The binder covers a surface built from the first strand of its target, the helices on either side and several nearby loops. The target is an alpha/beta hydrolase, or possibly one domain of it, from an unclassified Streptomyces, and the binder is a 66-residue miniprotein.

Target: MAGHSYGGEVISQAAAGNSNVKALVYINALMPDVGESSNSLSAKFPAPPLTKAFNQVPFRNGDGTSGTDLYVQTDKLRQVFAQDLPVAQTDLLGATQRPIALSAFADKLTAAAWHDKPVYVLVGKQDRSIDPDLERYEAKRAKARKTVEINSSHVSLISHPQAVKDLILNAAEDYVWKR

Starting binder: MIILRPRGASLAEHAARARAWVDELPPDEDHIILVSGNGRIDIFRIVDGEARFVRSDPDDYFVIEP

In silico complex, binder last:
Amino acid sequence: MAGHSYGGEVISQAAAGNSNVKALVYINALMPDVGESSNSLSAKFPAPPLTKAFNQVPFRNGDGTSGTDLYVQTDKLRQVFAQDLPVAQTDLLGATQRPIALSAFADKLTAAAWHDKPVYVLVGKQDRSIDPDLERYEAKRAKARKTVEINSSHVSLISHPQAVKDLILNAAEDYVWKR
Amino acid sequence: MIILRPRGASLAEHAARARAWVDELPPDEDHIILVSGNGRIDIFRIVDGEARFVRSDPDDYFVIEP
């Protein structure tokens, strides 16, 4: 499994206790431990520029409860999320972005698959959405088999697709060769 | 305009969705399950050292905004 950004927290929970998941790849990602959330993990490091660039949009659930969606402010998206992409492409990303609920960043892990599975990490050295030192801390704590650092924004999967592909396929090859 | 959304934006729900793909996909085939920062899932199959796109989840779903 591979996770980008908040997707790193998702895969850490989802892969726990599942023998069909052979490796975890974290790409500009959050990697909390059990009892940590994205918020509590991020609080250990300086707040990145993205934290000042959200629009908050209220919503209501089908059961009558309410929440808050986060969207990146479209006029700031390039500078805090994707500064290594062309403006035309970042305008498209802004126009097609999907929100994430504010509450998702407060949810805590109950299991962390990176304790029991091979971990591979890509650090974006110019990441303005997650502090690169947080990404380095996560790689060190998880004892990653491989950590790749590249000069990219938060969206290395778009701006440096070959480096991301190479890391994912390397994680898959290590499994196949070691069967 | 205020858009009513189904409840389903928790970590537990995102993780359950990703786990369901691991359990559904053929275990004798090598897959990449990529989870994005908004919880979107992209699935690839590894064939001859190449990643081949299979599908997304949700598949190009958009919530109508104000």

The binder's second strand pairs with target A2 and H4, while its helix lies along the target from Y6 to V21. All structures and effects on binding here are computed, not measured. Each candidate is made from, and compared with, the best design so far, the incumbent. Substitutions always refer to the binder.

## Candidate 1

R5E with E50R leaves predicted binding about the same, and the incumbent stays. Binder R5 gives up its packing on target F59 and its salt bridge to D69, while position 50 has no steady contact either way. The pose shifts and binder R7 takes over on F59, which may compensate.

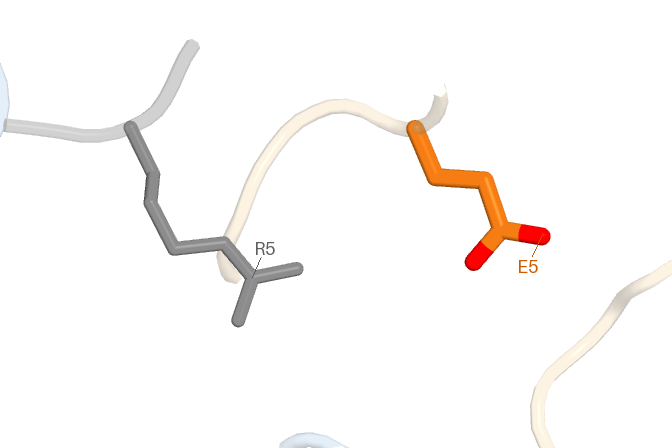
R5E, with the old binder overlaid on the new pose and no target residue close enough to draw; close-ups show old side chains gray, new ones orange and target residues blue. Dashes in these pictures mark polar contacts in a single prediction; the discussion ignores those that don't recur across predictions.

## Candidate 2

With L11W and I33F, the modelled interaction gets weaker. At the start of the binder helix, L11 packs on target Y6, E9, V10, D107 and L109. Tryptophan adds Q13 but loses the backbone hydrogen bond to D107, and binder A15 lifts off the target, suggesting that the ring crowds the helix. Strand residue 33 keeps its contacts.

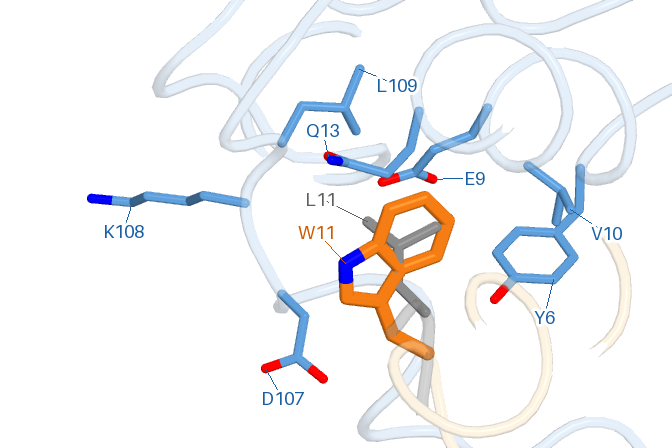
L11W beside target Y6, E9, V10, Q13, D107 and L109.

## Candidate 3

The predicted effect of G8T, P27K and P66R is positive, and this becomes the incumbent. In the loop after the binder helix, K27 rests against target N20, which proline only grazed. Positions 8 and 66 make no steady contact before or after, so the longer reach of lysine is a plausible but unisolated explanation.

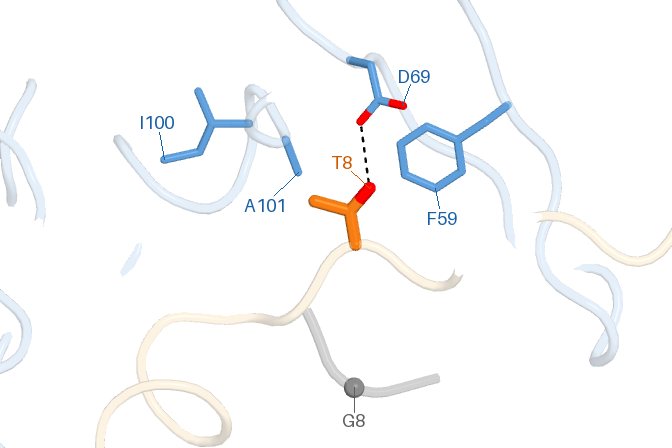
G8T near target F59, D69, I100 and A101, with the old binder overlaid on the new pose.

## Candidate 4

T8N and V35W make the modelled interaction much weaker. V35, on the binder's pairing strand, fits against target G7, V10 and I11. Tryptophan keeps the backbone pairing but loses I11, and binder H14 leaves target Y6, as though the ring wedges the helices apart. The new contact between binder N8 and target F59 does not compensate.

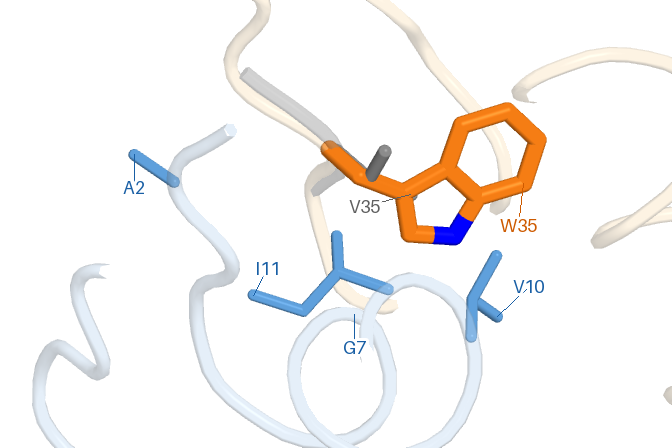
V35W with target A2, G7, V10 and I11.

## Candidate 5

For R5Y, R7Y and S10Q, the predicted effect is negative. Binder Y5 loses the arginine's packing on target F59, Y7 finds no steady partner, and Q10 gains target A101 and A104. Removing both arginines may leave neither to cover F59, although the substitutions cannot be separated.

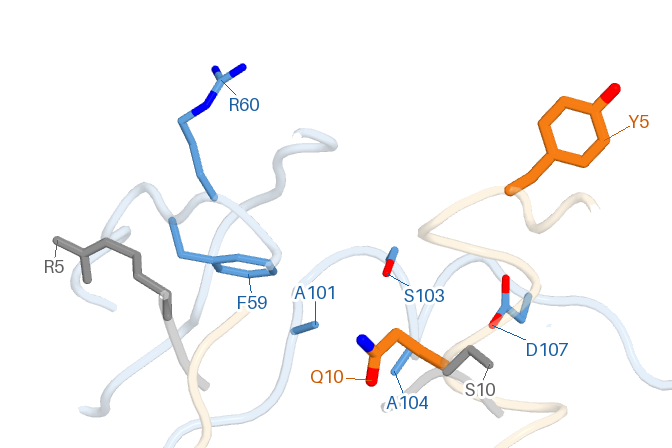
S10Q and R5Y near target F59, R60, A101 and A104.

## Candidate 6

A18F, V22A and D23E have a strongly negative predicted effect, and the binder can no longer be placed reliably. In the incumbent's helix, A18 skims target M1, V10 and A14, V22 packs on M1, N20 and V21, and D23 hydrogen bonds to N18. Crowding at 18 and lost packing at 22 are both plausible.

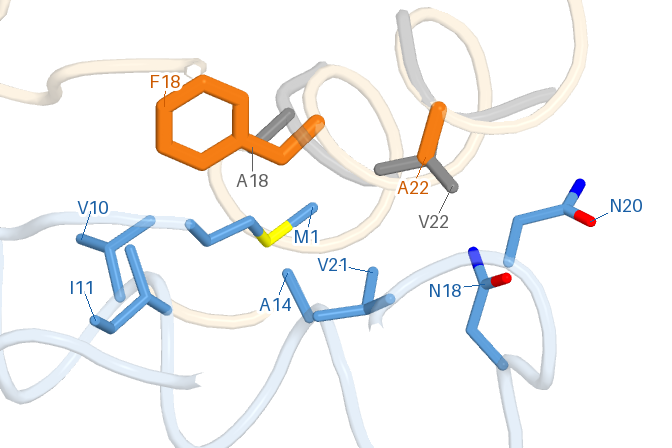
V22A and A18F with target M1, V10, A14, N20 and V21.

## Candidate 7

The modelled interaction weakens with V35S and G49L. Binder S35 preserves the strand pairing but, like tryptophan, loses target I11, while loop residue L49 picks up target E173. With larger and smaller replacements both missing I11, valine appears well matched to this hydrophobic spot.

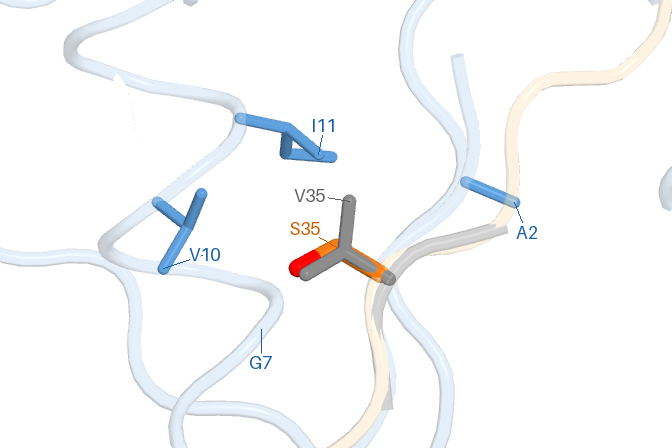
V35S with target A2, G7, V10 and I11.

## Candidate 8

K27M with I33T gives a much weaker modelled interaction. Binder M27 still touches target N20, and T33 still meets M1 and pairs with A2, though binder H14 loses target Y6. These contacts hardly explain so large a drop; perhaps a hydroxyl is poorly tolerated against the methionine.

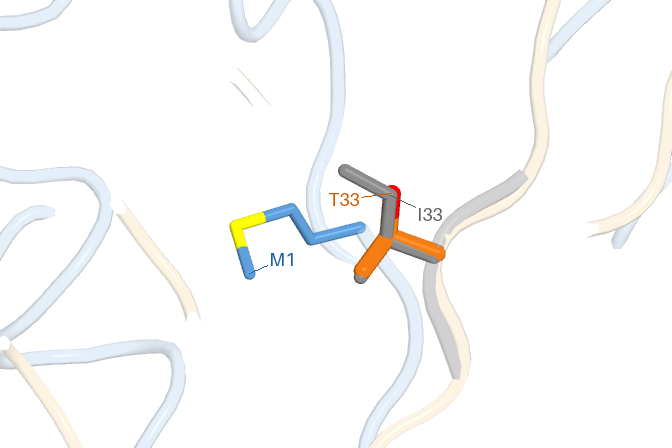
I33T beside target M1.

## Candidate 9

L11T and I32T together have a negative predicted effect. Binder T11 adds side-chain hydrogen bonds to target Y6, D107 and the A104 backbone, but stops packing on Y6, V10 and L109. Strand residue T32 stays on target I168. Polar bonds seem a poor trade for hydrophobic burial here.

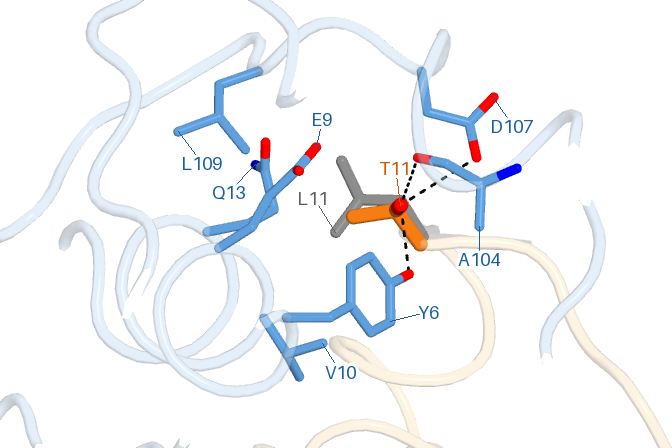
L11T among target Y6, V10, A104, D107 and L109.

## Candidate 10

With A15E, N38L and D59S, the predicted effect is negative. Binder E15 retains target Q13 and A14, but further along the helix V22 loses target N20 and D23 loses N18, suggesting that glutamate nudges the helix aside. Of the binder loop residues, L38 still only brushes target R98, and S59 drifts from it.

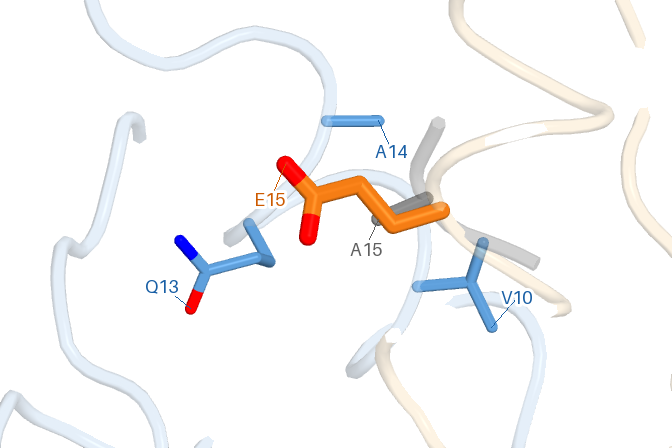
A15E against target V10, Q13 and A14.

## Candidate 11

Combining L11Y, I33F and V35W makes the modelled interaction far weaker, with no dependable binding geometry. All three put aromatic rings where aliphatic side chains fitted against the target's first strand and helix. Cumulative crowding is a reasonable inference, but new contacts cannot be trusted.

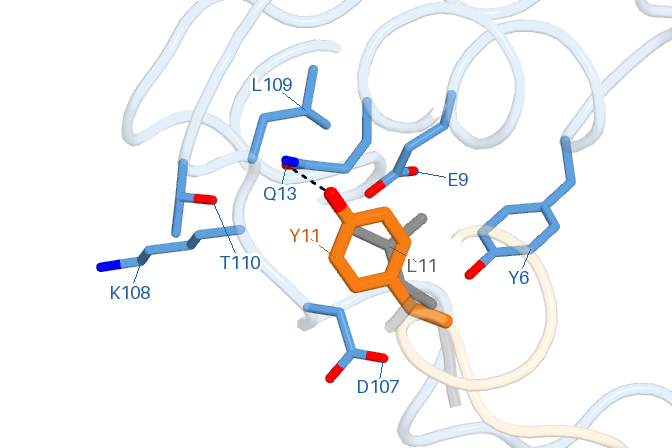
L11Y near target Y6, E9, Q13, D107 and L109.

## Candidate 12

The predicted effect of D23E and N38M is neutral, so the incumbent remains. Binder E23 loses the hydrogen bond to target N18, while M38 gains packing on target R98 and I100. These may cancel, and the tolerance of D23E points toward A18F or V22A as the trouble in candidate 6.

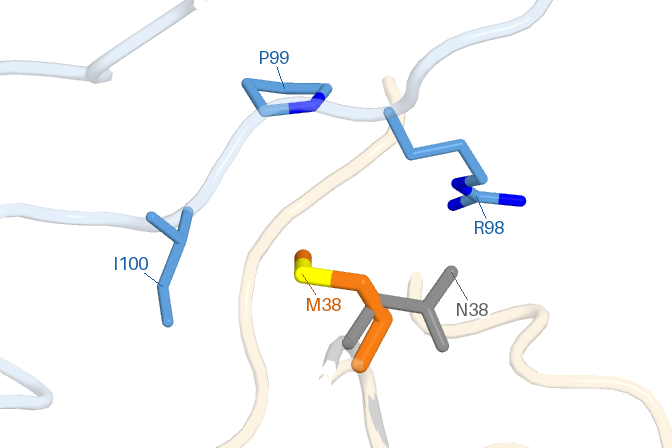
N38M beside target R98, P99 and I100.

## Candidate 13

I3D, L34I and D60Y weaken the modelled interaction. Binder I34 packs on target A2 as leucine did, D3 remains out of contact, and Y60 only skims target R98. Elsewhere, binder R5 and H14 lose target F59 and Y6, respectively. The cause is unclear, though aspartate might unsettle the binder's first strand.

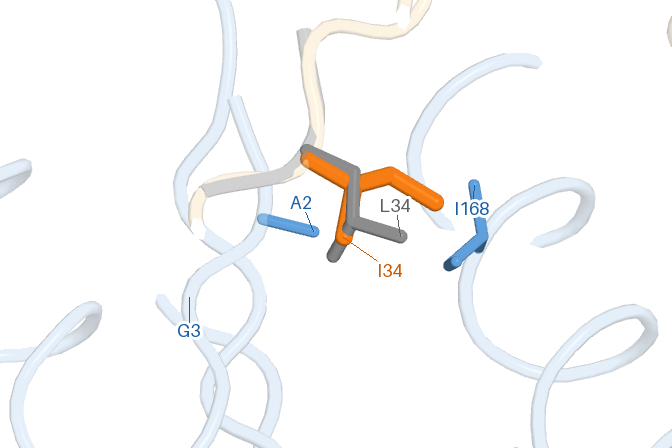
L34I near target A2, G3 and I168.

## Candidate 14

For R7T with L11R, the predicted effect is negative. Binder R11 hydrogen bonds to target Q13 and the K108 backbone, but loses V10 and the backbone bond to D107. Position 7 is marginal before and after. Again, added polar contacts appear not to replace leucine's fit.

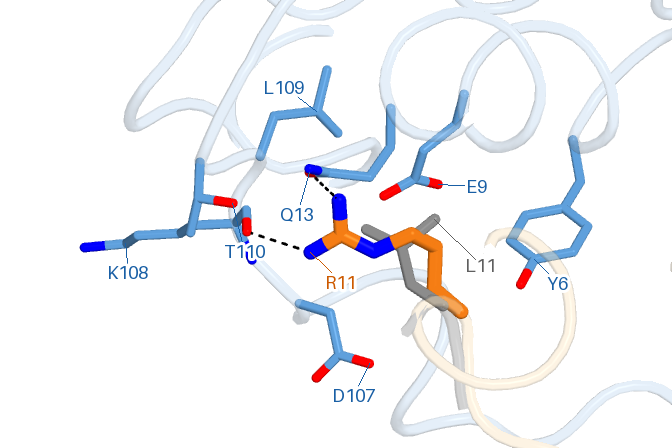
L11R with target Y6, E9, Q13, D107, K108 and L109.

## Candidate 15

The modelled interaction gets much weaker with A15L, R19L and D59L. Binder L15 keeps target Q13 and A14, L19 settles on A14, and L59 on R98. Yet binder L11, H14 and V22 all lose contacts. As with glutamate, a larger residue at 15 may be displacing the helix.

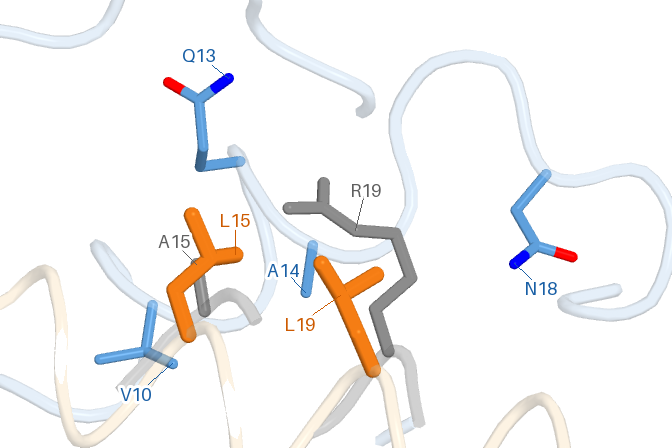
A15L and R19L facing target V10, Q13, A14 and N18.

## Candidate 16

R19K and V22F have a negative predicted effect. Binder F22 touches the same target M1, N20 and V21 as valine, and K19 only grazes A14. Binder H14 loses its hydrogen bond to target Y6, but that also happens in both neutral candidates, so the contacts leave this result largely unexplained.

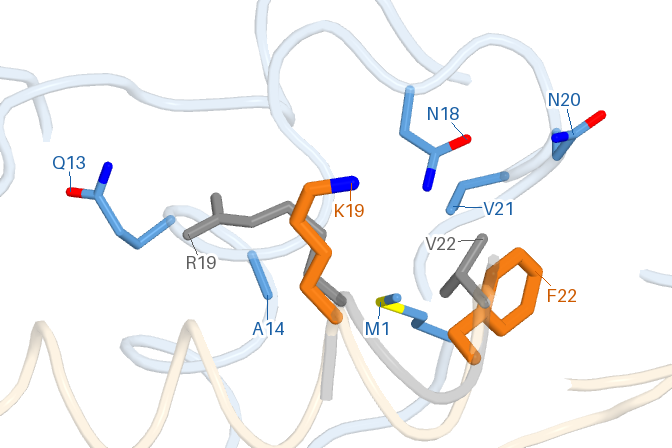
V22F and R19K near target M1, A14, N18, N20 and V21.

## Candidate 17

With I32V and I64V, the modelled interaction gets stronger, and the incumbent is replaced. Binder V32 keeps target I168, while V64, on the last strand, packs on target F59 and R60 where isoleucine had no steady contact. Binder N38 also gains a backbone hydrogen bond to target R98. Slightly smaller side chains may allow closer seating, though neither substitution is tested alone.

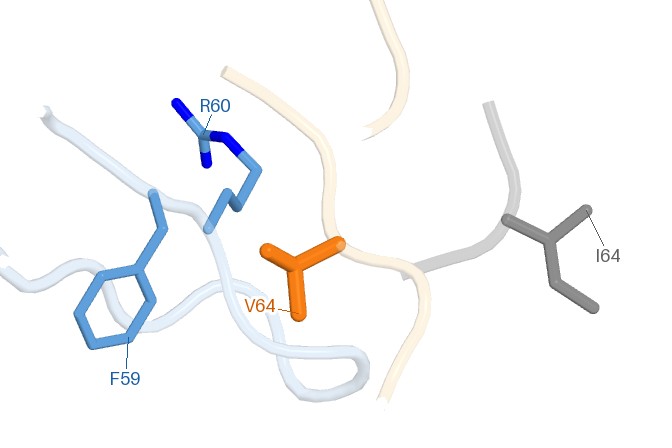
I64V beside target F59 and R60, with the old binder overlaid on the new pose.

## Candidate 18

The predicted effect of H14D and N38D is negative. Binder D14 keeps histidine's contacts with target Y6 and V10, and D38 trades its backbone bond to target R98 for a salt bridge. Binder D59 loses its own bridge to R98, suggesting competition between the aspartates. Binder R5 also loses its bridge to target D69, and V64 leaves F59.

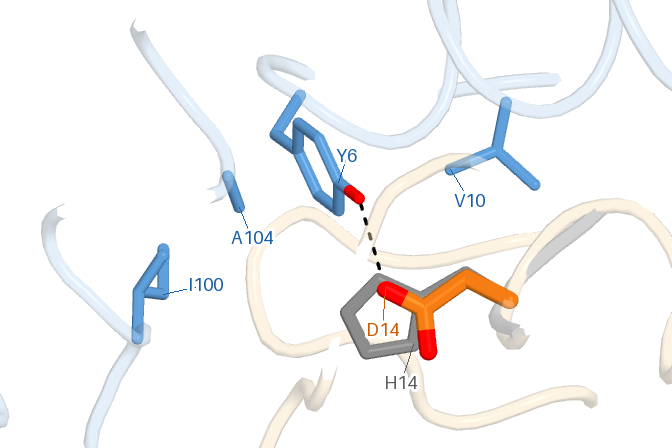
H14D with target Y6, V10, I100 and A104.

## What the target asks of a binder

The best design is candidate 17, which carries G8T, P27K, I32V, I64V and P66R. Its predicted interface is confident and stronger than the starting one.

Final binder: MIILRPRTASLAEHAARARAWVDELPKDEDHVILVSGNGRIDIFRIVDGEARFVRSDPDDYFVVER

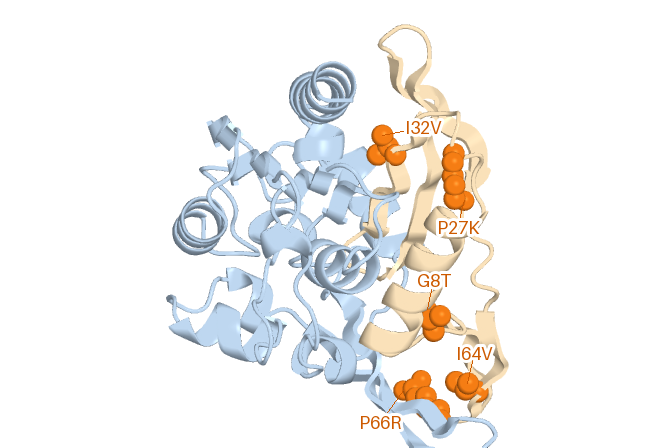
The final complex, with the target pale blue, the binder pale orange and the substituted side chains as orange spheres.

The predictions favor a binder strand paired with target A2 and H4 and lined with modest aliphatic side chains: V32 on target I168, I33 on M1, and V35 on G7, V10 and I11. On the binder helix, they favor leucine at 11 between target V10 and L109, H14 against Y6, small residues at 15 and 18, and valine at 22 beside M1 and V21.

Around the rim, the favored design places K27 on target N20 and V64 on F59 and R60, with salt bridges from binder R5, D30 and D59 to target D69, R179 and R98, respectively. Since substitutions always come in groups, each preference is an inference. The predictions argue against aromatic bulk or polar replacements at binder positions 11, 33 and 35, against enlarging the helix face, and possibly against a second acid competing for target R98.